The target is a DUF4262 domain-containing protein from Actinomycetes. Its site is assembled from loops, strands and a helical stretch, and mixes charged, polar and nonpolar side chains.

Target sequence: MKVLCVGTTGADAPAEFLRLSGNRPEARFNITLGREYYVHAMALWASGLGVLVIDDTGKPNWKPLGIFEVVDPRLPANWGFAELDPTAYVRALWGYPTLVRDIGHHDQLINRSRSAFAVMKQESEGFQLDSPPAR

The starting design, a 91-residue minibinder: MRKKIIKLVENLLKQVEKFLKHYSDDEFEILNVRLKLLKSKLEKGEFTAESLDALKNALADLEEVAEANGIDFSVKDVEGYGDVDYDYFNR

Computed backbone of the complex, before any changes:
Amino acid sequence: MKVLCVGTTGADAPAEFLRLSGNRPEARFNITLGREYYVHAMALWASGLGVLVIDDTGKPNWKPLGIFEVVDPRLPANWGFAELDPTAYVRALWGYPTLVRDIGHHDQLINRSRSAFAVMKQESEGFQLDSPPAR
Amino acid sequence: MRKKIIKLVENLLKQVEKFLKHYSDDEFEILNVRLKLLKSKLEKGEFTAESLDALKNALADLEEVAEANGIDFSVKDVEGYGDVDYDYFNR
């Protein structure tokens, strides 16, 4: 899946996302208007759908889907789905095998584990290279 | 040691919340969430090598994000930084 950045600040995000997430309109997401980003995973947050992208900081960070347009909706063939605890901060995950099979992996990504980043890069890299250009 | 670790996480949260009042970089929001989640795990008794690694990573990232925003800041300025044994579970 590939997305085009159409918004860079909280003011560009859906109002419901701001209300539910507590993000301010002035928040800067460290992404570039008109740039395309590969989606490594999706998650259902309390505030709505998020996408995991390598942002302009070079780090894998979650961004609200609402600041992007989907330009390639195809998902990698190895993606799975995991439903999480209904009381969890993240309710569901879509993504590469380790993300959806090992519940501890997402916490390790949030906490910037180097081994978790290596697993993400290993399991995502081949599928990004096989993805056709956005239409 | 556990009390000292929790106290440092609390003081880091206060520092990040101060930065959030004046700076709009979403890396400070990300750090805020990370530290809240870490604090919650520690309060439930999850004191592990992974918890200390998460703390070390948050300290390093806070300095990096502060520098990227032109803030003159060192983690040594946070109360309790020197009180924590970062190798506690590696001994």

The binder meets the target with three helices and the loop between helices 1 and 2. All structures and effects on binding here are computed, and none has been tested experimentally. Each round changes the parent sequence, meaning the best design so far, and is judged against it.

Round 1 makes Asp25Thr + Asn57Leu. The binder's loop residue Asp25 hydrogen-bonds to target Asn30, and its Asn57, in helix 3, to the backbone of target Asn111 and Arg112. Predicted affinity falls sharply. The model finds no reliable placement for the variant. Leucine's side chain cannot form hydrogen bonds, which may matter, but either change could be responsible.

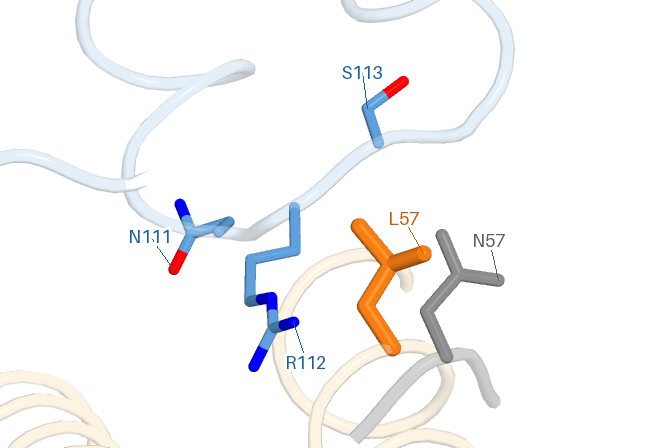
Asn57Leu beside target Asn111, Arg112 and Ser113, with the old side chain gray, the new one orange and target residues blue. These views use one predicted model apiece and draw its polar contacts as dashes; some don't hold up in repeat predictions, and the text doesn't count them.

Round 2 tests Asn57Glu alone, replacing the amide that bonds to the target backbone. The variant is predicted to bind far worse, and its position on the target is uncertain. Glutamate, like leucine, lacks a side-chain hydrogen-bond donor, so donation may count for more here than a charge complementary to target Arg112.

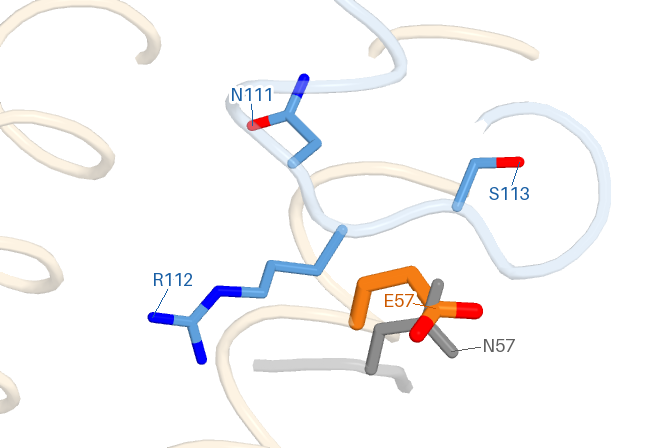
Asn57Glu with target Asn111, Arg112 and Ser113.

Round 3 combines Ser24Glu + Asp26Leu. Both original residues pair their backbones with that of target Arg28. Binder Ser24 also touches target Glu26, while binder Asp26, at the start of helix 2, hydrogen-bonds to target Asn30 and forms a salt bridge with Lys63. The pair is predicted to weaken binding. The binder docks differently, its Glu24 against target Ser47 and its Leu26 against target Trp45, Lys63 and Pro64. The original polar network probably helps set its orientation.

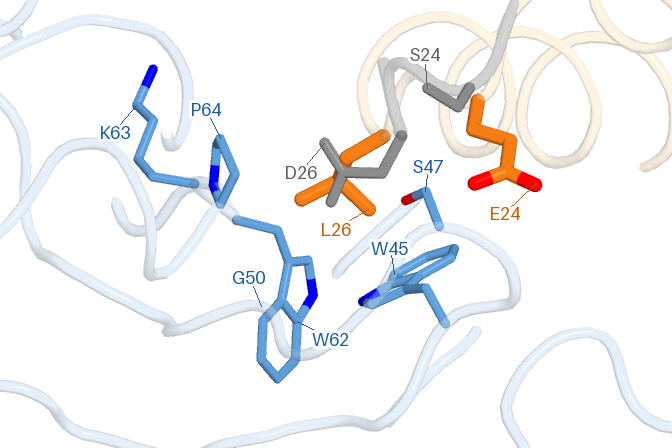
Ser24Glu + Asp26Leu near target Trp45, Ser47, Lys63 and Pro64, with the old binder overlaid on the new pose.

In round 4, Asp25Gln alters the loop residue bonded to target Asn30. By the model, this variant is much less likely to bind, and no dependable complex emerges. Glutamine can still hydrogen-bond, which suggests that aspartate's shorter reach or its negative charge is what matters.

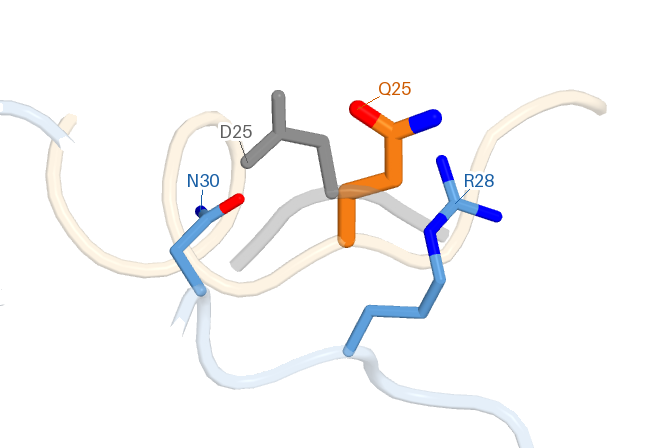
Asp25Gln laid onto the parent's pose, with target Arg28 and Asn30.

Round 5 brings Lys21Glu + Tyr23Phe, in helix 1 and the following loop, where both old residues only graze target Arg24. The changes are expected to enhance affinity, and both enter the parent sequence. Binder Glu21 has no lasting contact, but target Arg24 now hydrogen-bonds to the backbone of binder Phe23 and forms a salt bridge with binder Glu29. The binder's Ser24 gives up some contacts. The loop may settle more favorably around the arginine, though neither change can be credited alone.

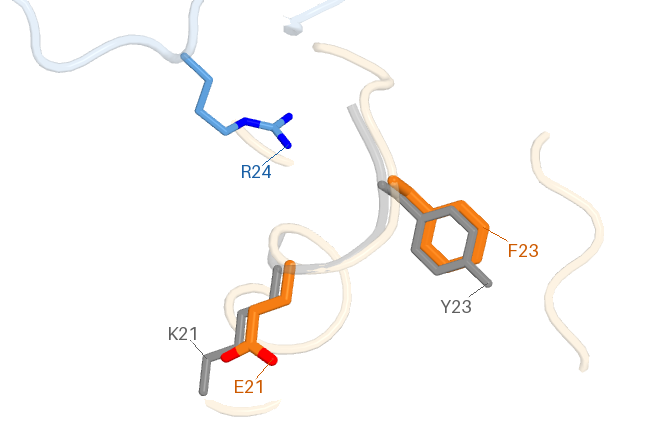
Lys21Glu + Tyr23Phe beside target Arg24.

Round 6 moves to helix 2 with Glu29Gln + Ile30Lys. The glutamate holds that salt bridge to target Arg24, and the isoleucine rests on target Asn61. Predicted affinity drops steeply. Binder Gln29 bonds instead to the backbone of target Ser21. The lysine keeps the Asn61 contact and reaches the backbone of target Trp62, but sits near target Lys63. Both the lost salt bridge and repulsion between the lysines could contribute.

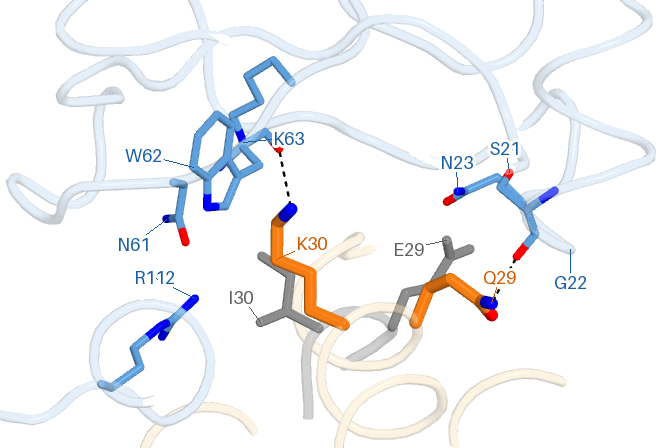
Glu29Gln + Ile30Lys among target Ser21, Asn61, Trp62 and Lys63.

Round 7 tries Glu29Trp + Ala54Ser, changing the partner of target Arg24 and a helix 3 alanine that lies against target Asn111. This design is predicted to bind much worse. Serine keeps the alanine's contact, while tryptophan settles against target Ser21 and Asn23. That packing seems a poor substitute for the salt bridge, although the serine may share the blame.

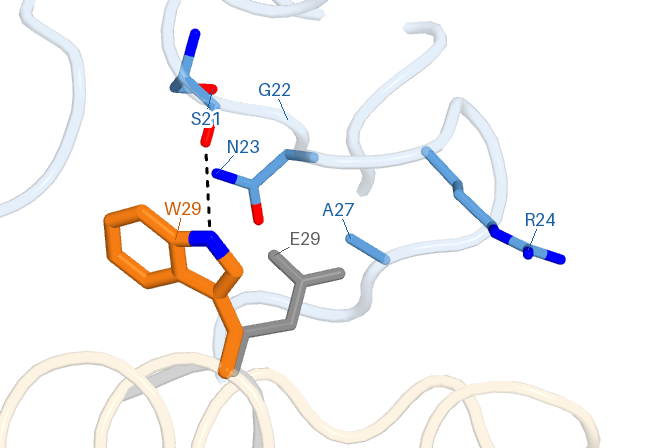
Glu29Trp with target Ser21, Asn23, Arg24 and Ala27.

Round 8 is Leu20Asp, at a helix 1 position whose backbone hydrogen-bonds to target Arg24. The change is expected to reduce affinity. The backbone bond survives and nearby residues gain contacts, but the salt bridges from binder Glu27 to target Arg112 and from binder Glu29 to target Arg24 disappear. A charge in place of a nonpolar side chain may disturb how the helices sit.

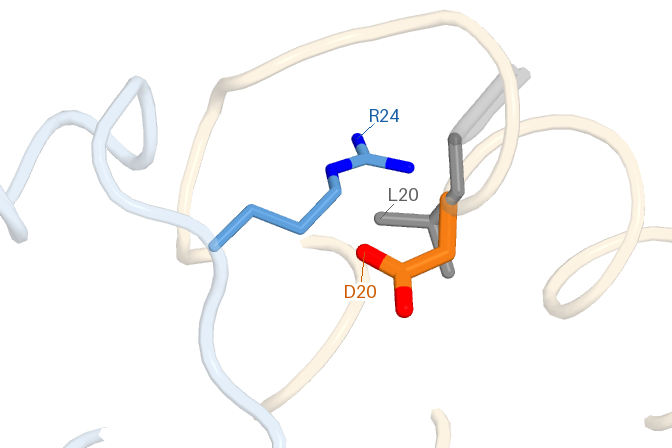
Leu20Asp next to target Arg24.

In round 9, Ala54Thr enlarges the residue resting on target Asn111. Predicted affinity falls. Threonine still touches Asn111, yet hydrogen bonds are lost elsewhere, from binder Phe23 to target Arg24 and from binder Arg34 to the backbone of target Ile110. Perhaps the branched side chain nudges the binder out of position.

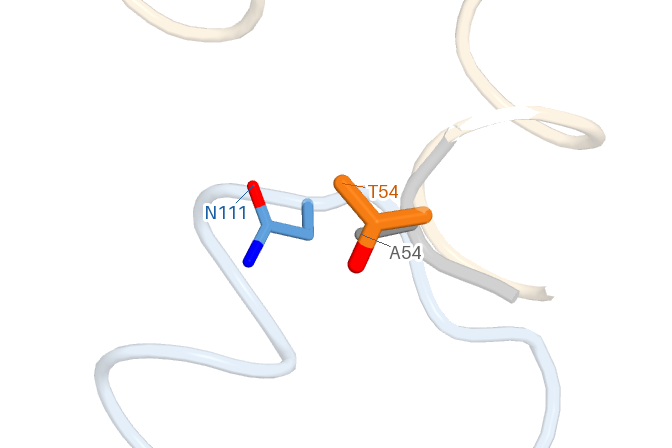
Ala54Thr against target Asn111.

Round 10 pairs Asp25Thr + Ile30His. In this parent sequence, the aspartate forms a salt bridge with target Arg28 as well as its bond to Asn30, and the isoleucine contacts target Asn61. The model makes binding far less likely and cannot place the variant with confidence. Losing the aspartate could suffice, given round 4, but the histidine's share is unknown.

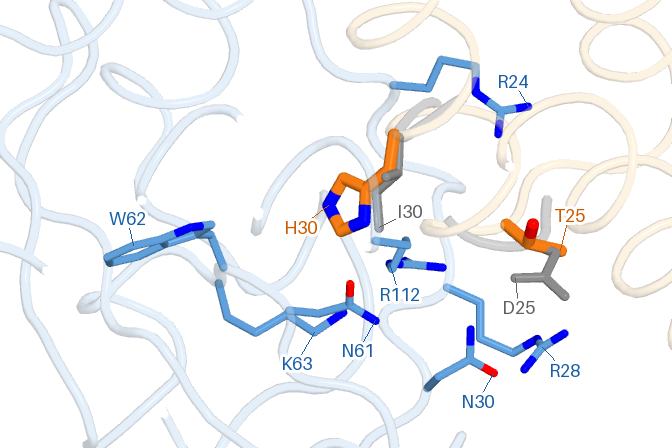
Asp25Thr + Ile30His laid onto the parent's pose, near target Arg28, Asn30, Asn61 and Lys63.

Round 11 makes Leu20Met + Glu21Lys in helix 1. The leucine bonds through its backbone to target Arg24, and the glutamate has no persistent target partner. Together the changes are predicted to strengthen binding, and this becomes the parent sequence, with the starting lysine restored. Methionine keeps the backbone bond and lysine makes no stable contact, so the contacts do not explain the gain.

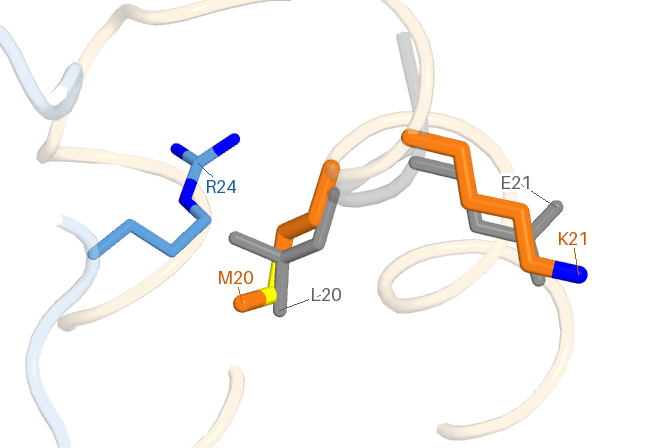
Leu20Met + Glu21Lys with target Arg24.

Round 12 tests Asp26Val. This binder aspartate lies against target Arg28 and Phe29, bonds to Asn30 and pairs with Lys63. A large loss of affinity is predicted, with no trustworthy docking arrangement. Valine can supply neither the side-chain hydrogen bond nor the salt bridge, a likely cause that also fits the leucine in round 3.

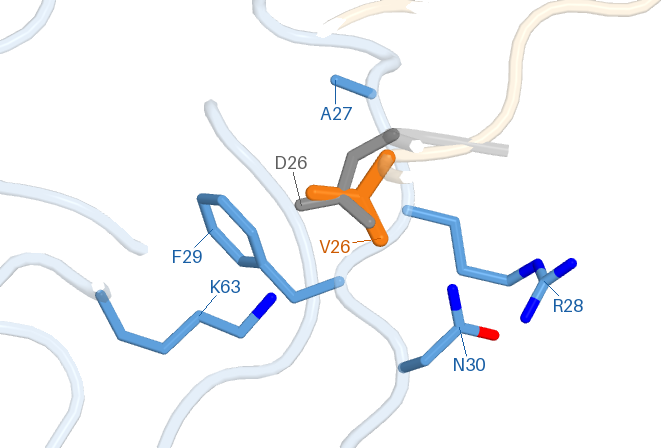
Asp26Val laid onto the parent's pose, among target Arg28, Phe29, Asn30 and Lys63.

In round 13, Ser24Trp replaces a loop residue whose backbone bonds to target Arg24 and Arg28. The variant is predicted to bind worse. Tryptophan spreads over target Arg24, Glu26 and Arg28, keeping the backbone pairing with Arg28 but losing the bond to Arg24. A small side chain probably suits the loop's geometry better.

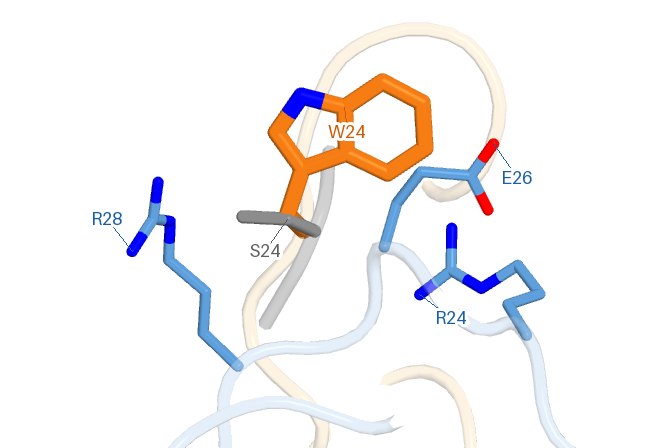
Ser24Trp beside target Arg24, Glu26 and Arg28.

Round 14 combines Asp25Ser + Lys41His. The aspartate bonds to target Asn30, and the helix 2 lysine forms a salt bridge with target Asp107. The pair is expected to reduce affinity greatly, and the modeled complex is too uncertain to read. Small size alone may be insufficient at binder position 25, though removing the lysine confounds the comparison.

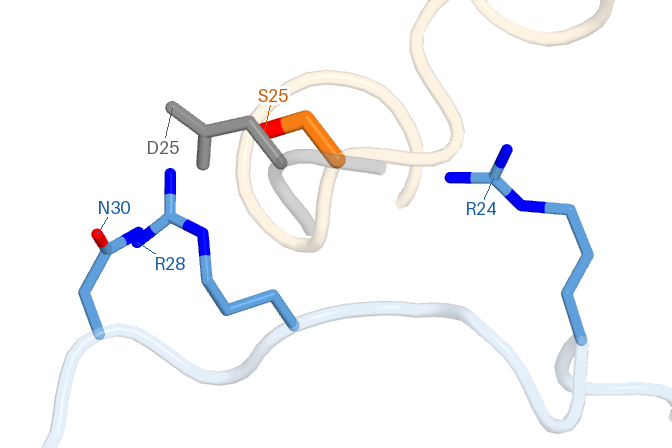
Asp25Ser laid onto the parent's pose, with target Arg24, Arg28 and Asn30.

Round 15 applies Asp26Leu + Glu29Ala to the helix 2 acids that pair with target Lys63 and Arg24, respectively. Predicted affinity falls a long way, and no convincing bound arrangement appears. Neither replacement can form a salt bridge, which plausibly leaves this basic part of the target without partners.

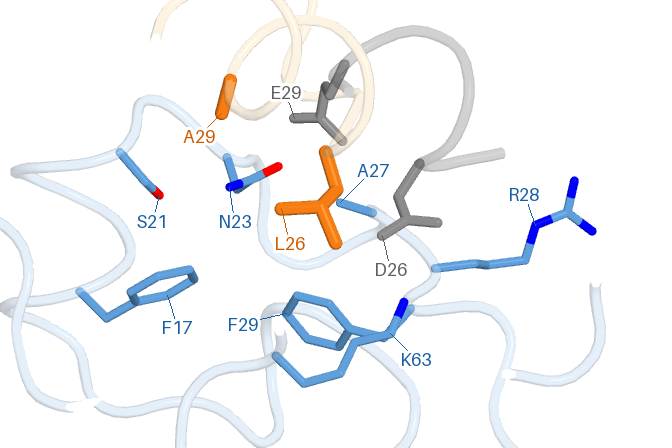
Asp26Leu + Glu29Ala near target Asn23, Arg28, Phe29 and Lys63.

Round 16 is Glu50Thr, at a helix 3 residue that hydrogen-bonds to target Gln108. Predicted affinity is essentially unchanged, and the parent sequence keeps its glutamate. Threonine makes no consistent contact, so that bond appears to add little, perhaps because water serves as an equally good partner.

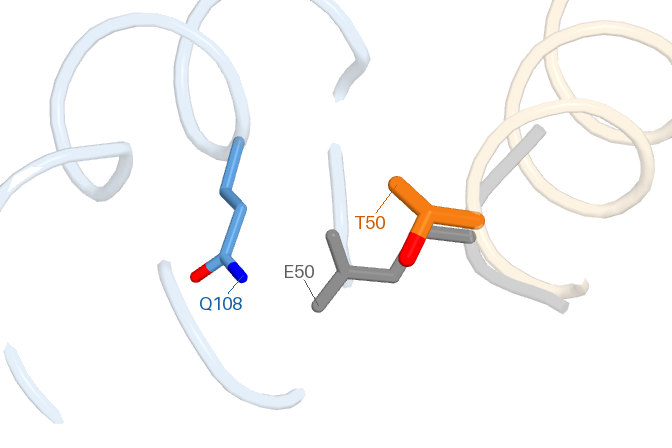
Glu50Thr with target Gln108.

Round 17 tries Val33Phe in helix 2, where valine has no regular contact with the target. Predicted affinity rises sharply, and the change joins the parent sequence. The phenyl ring lies against target Trp45, Tyr89 and Ile110. It likely buries a hydrophobic patch that valine is too short to reach.

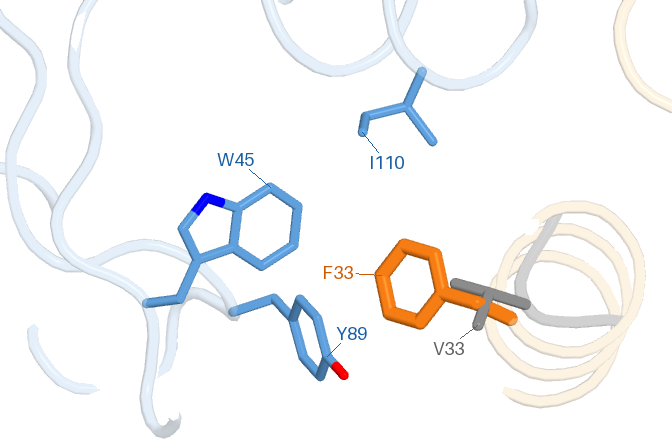
Val33Phe with target Trp45, Tyr89 and Ile110.

Round 18 makes Ile30His + Phe33Leu, changing the residues on target Asn61 and on that hydrophobic patch. The variant is less likely to bind, by the model, and is not carried forward. Histidine still touches target Asn61, while leucine reaches only target Trp45. Poorer coverage of the patch is a reasonable explanation, but the histidine may also contribute.

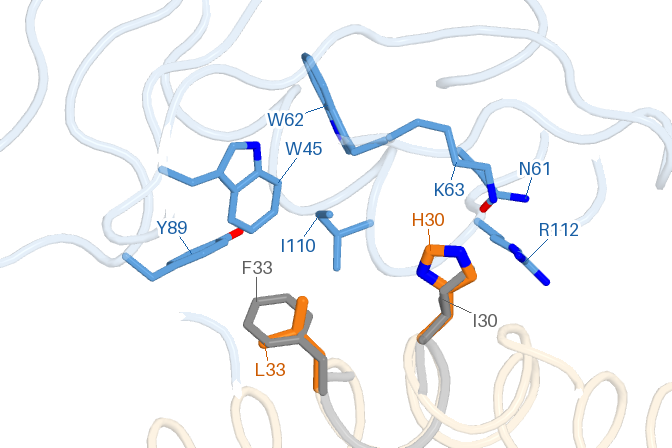
Ile30His + Phe33Leu among target Trp45, Asn61, Tyr89 and Ile110.

The best design overall comes from round 17. It differs from the start by Leu20Met + Tyr23Phe + Val33Phe and is predicted to bind far better.

Final sequence: MRKKIIKLVENLLKQVEKFMKHFSDDEFEILNFRLKLLKSKLEKGEFTAESLDALKNALADLEEVAEANGIDFSVKDVEGYGDVDYDYFNR

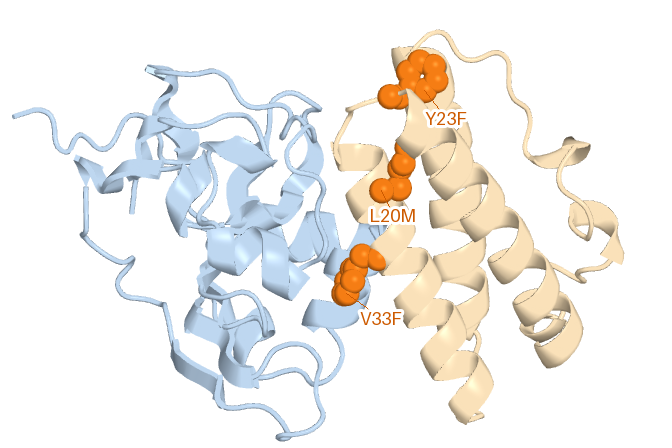
The whole final complex, with the target pale blue, the binder pale orange and side chains that differ from the start as orange spheres.

For this target, the predictions favor a binder that joins an acidic anchor to an aromatic contact. The anchor is binder Asp25 and Asp26, facing target Arg28, Asn30 and Lys63, probably supported by binder Glu29 on target Arg24. The aromatic contact is binder Phe33, spanning target Trp45, Tyr89 and Ile110. On helix 3, the predictions favor the amide of Asn57 for bonding to the backbone of target Asn111 and Arg112. Binder Met20, Phe23, Ile30 and Lys41 belong to the preferred design, but their evidence comes only from paired changes, while position 50 tolerates threonine.

The predictions argue against neutral replacements for either anchoring aspartate, an acid at binder position 20 or 57, and added bulk at binder Ser24 or Ala54. More tentatively, they disfavor a positive charge at binder position 30, beside target Lys63. A larger side chain is favored where it reaches nonpolar target surface and leaves the polar network in place.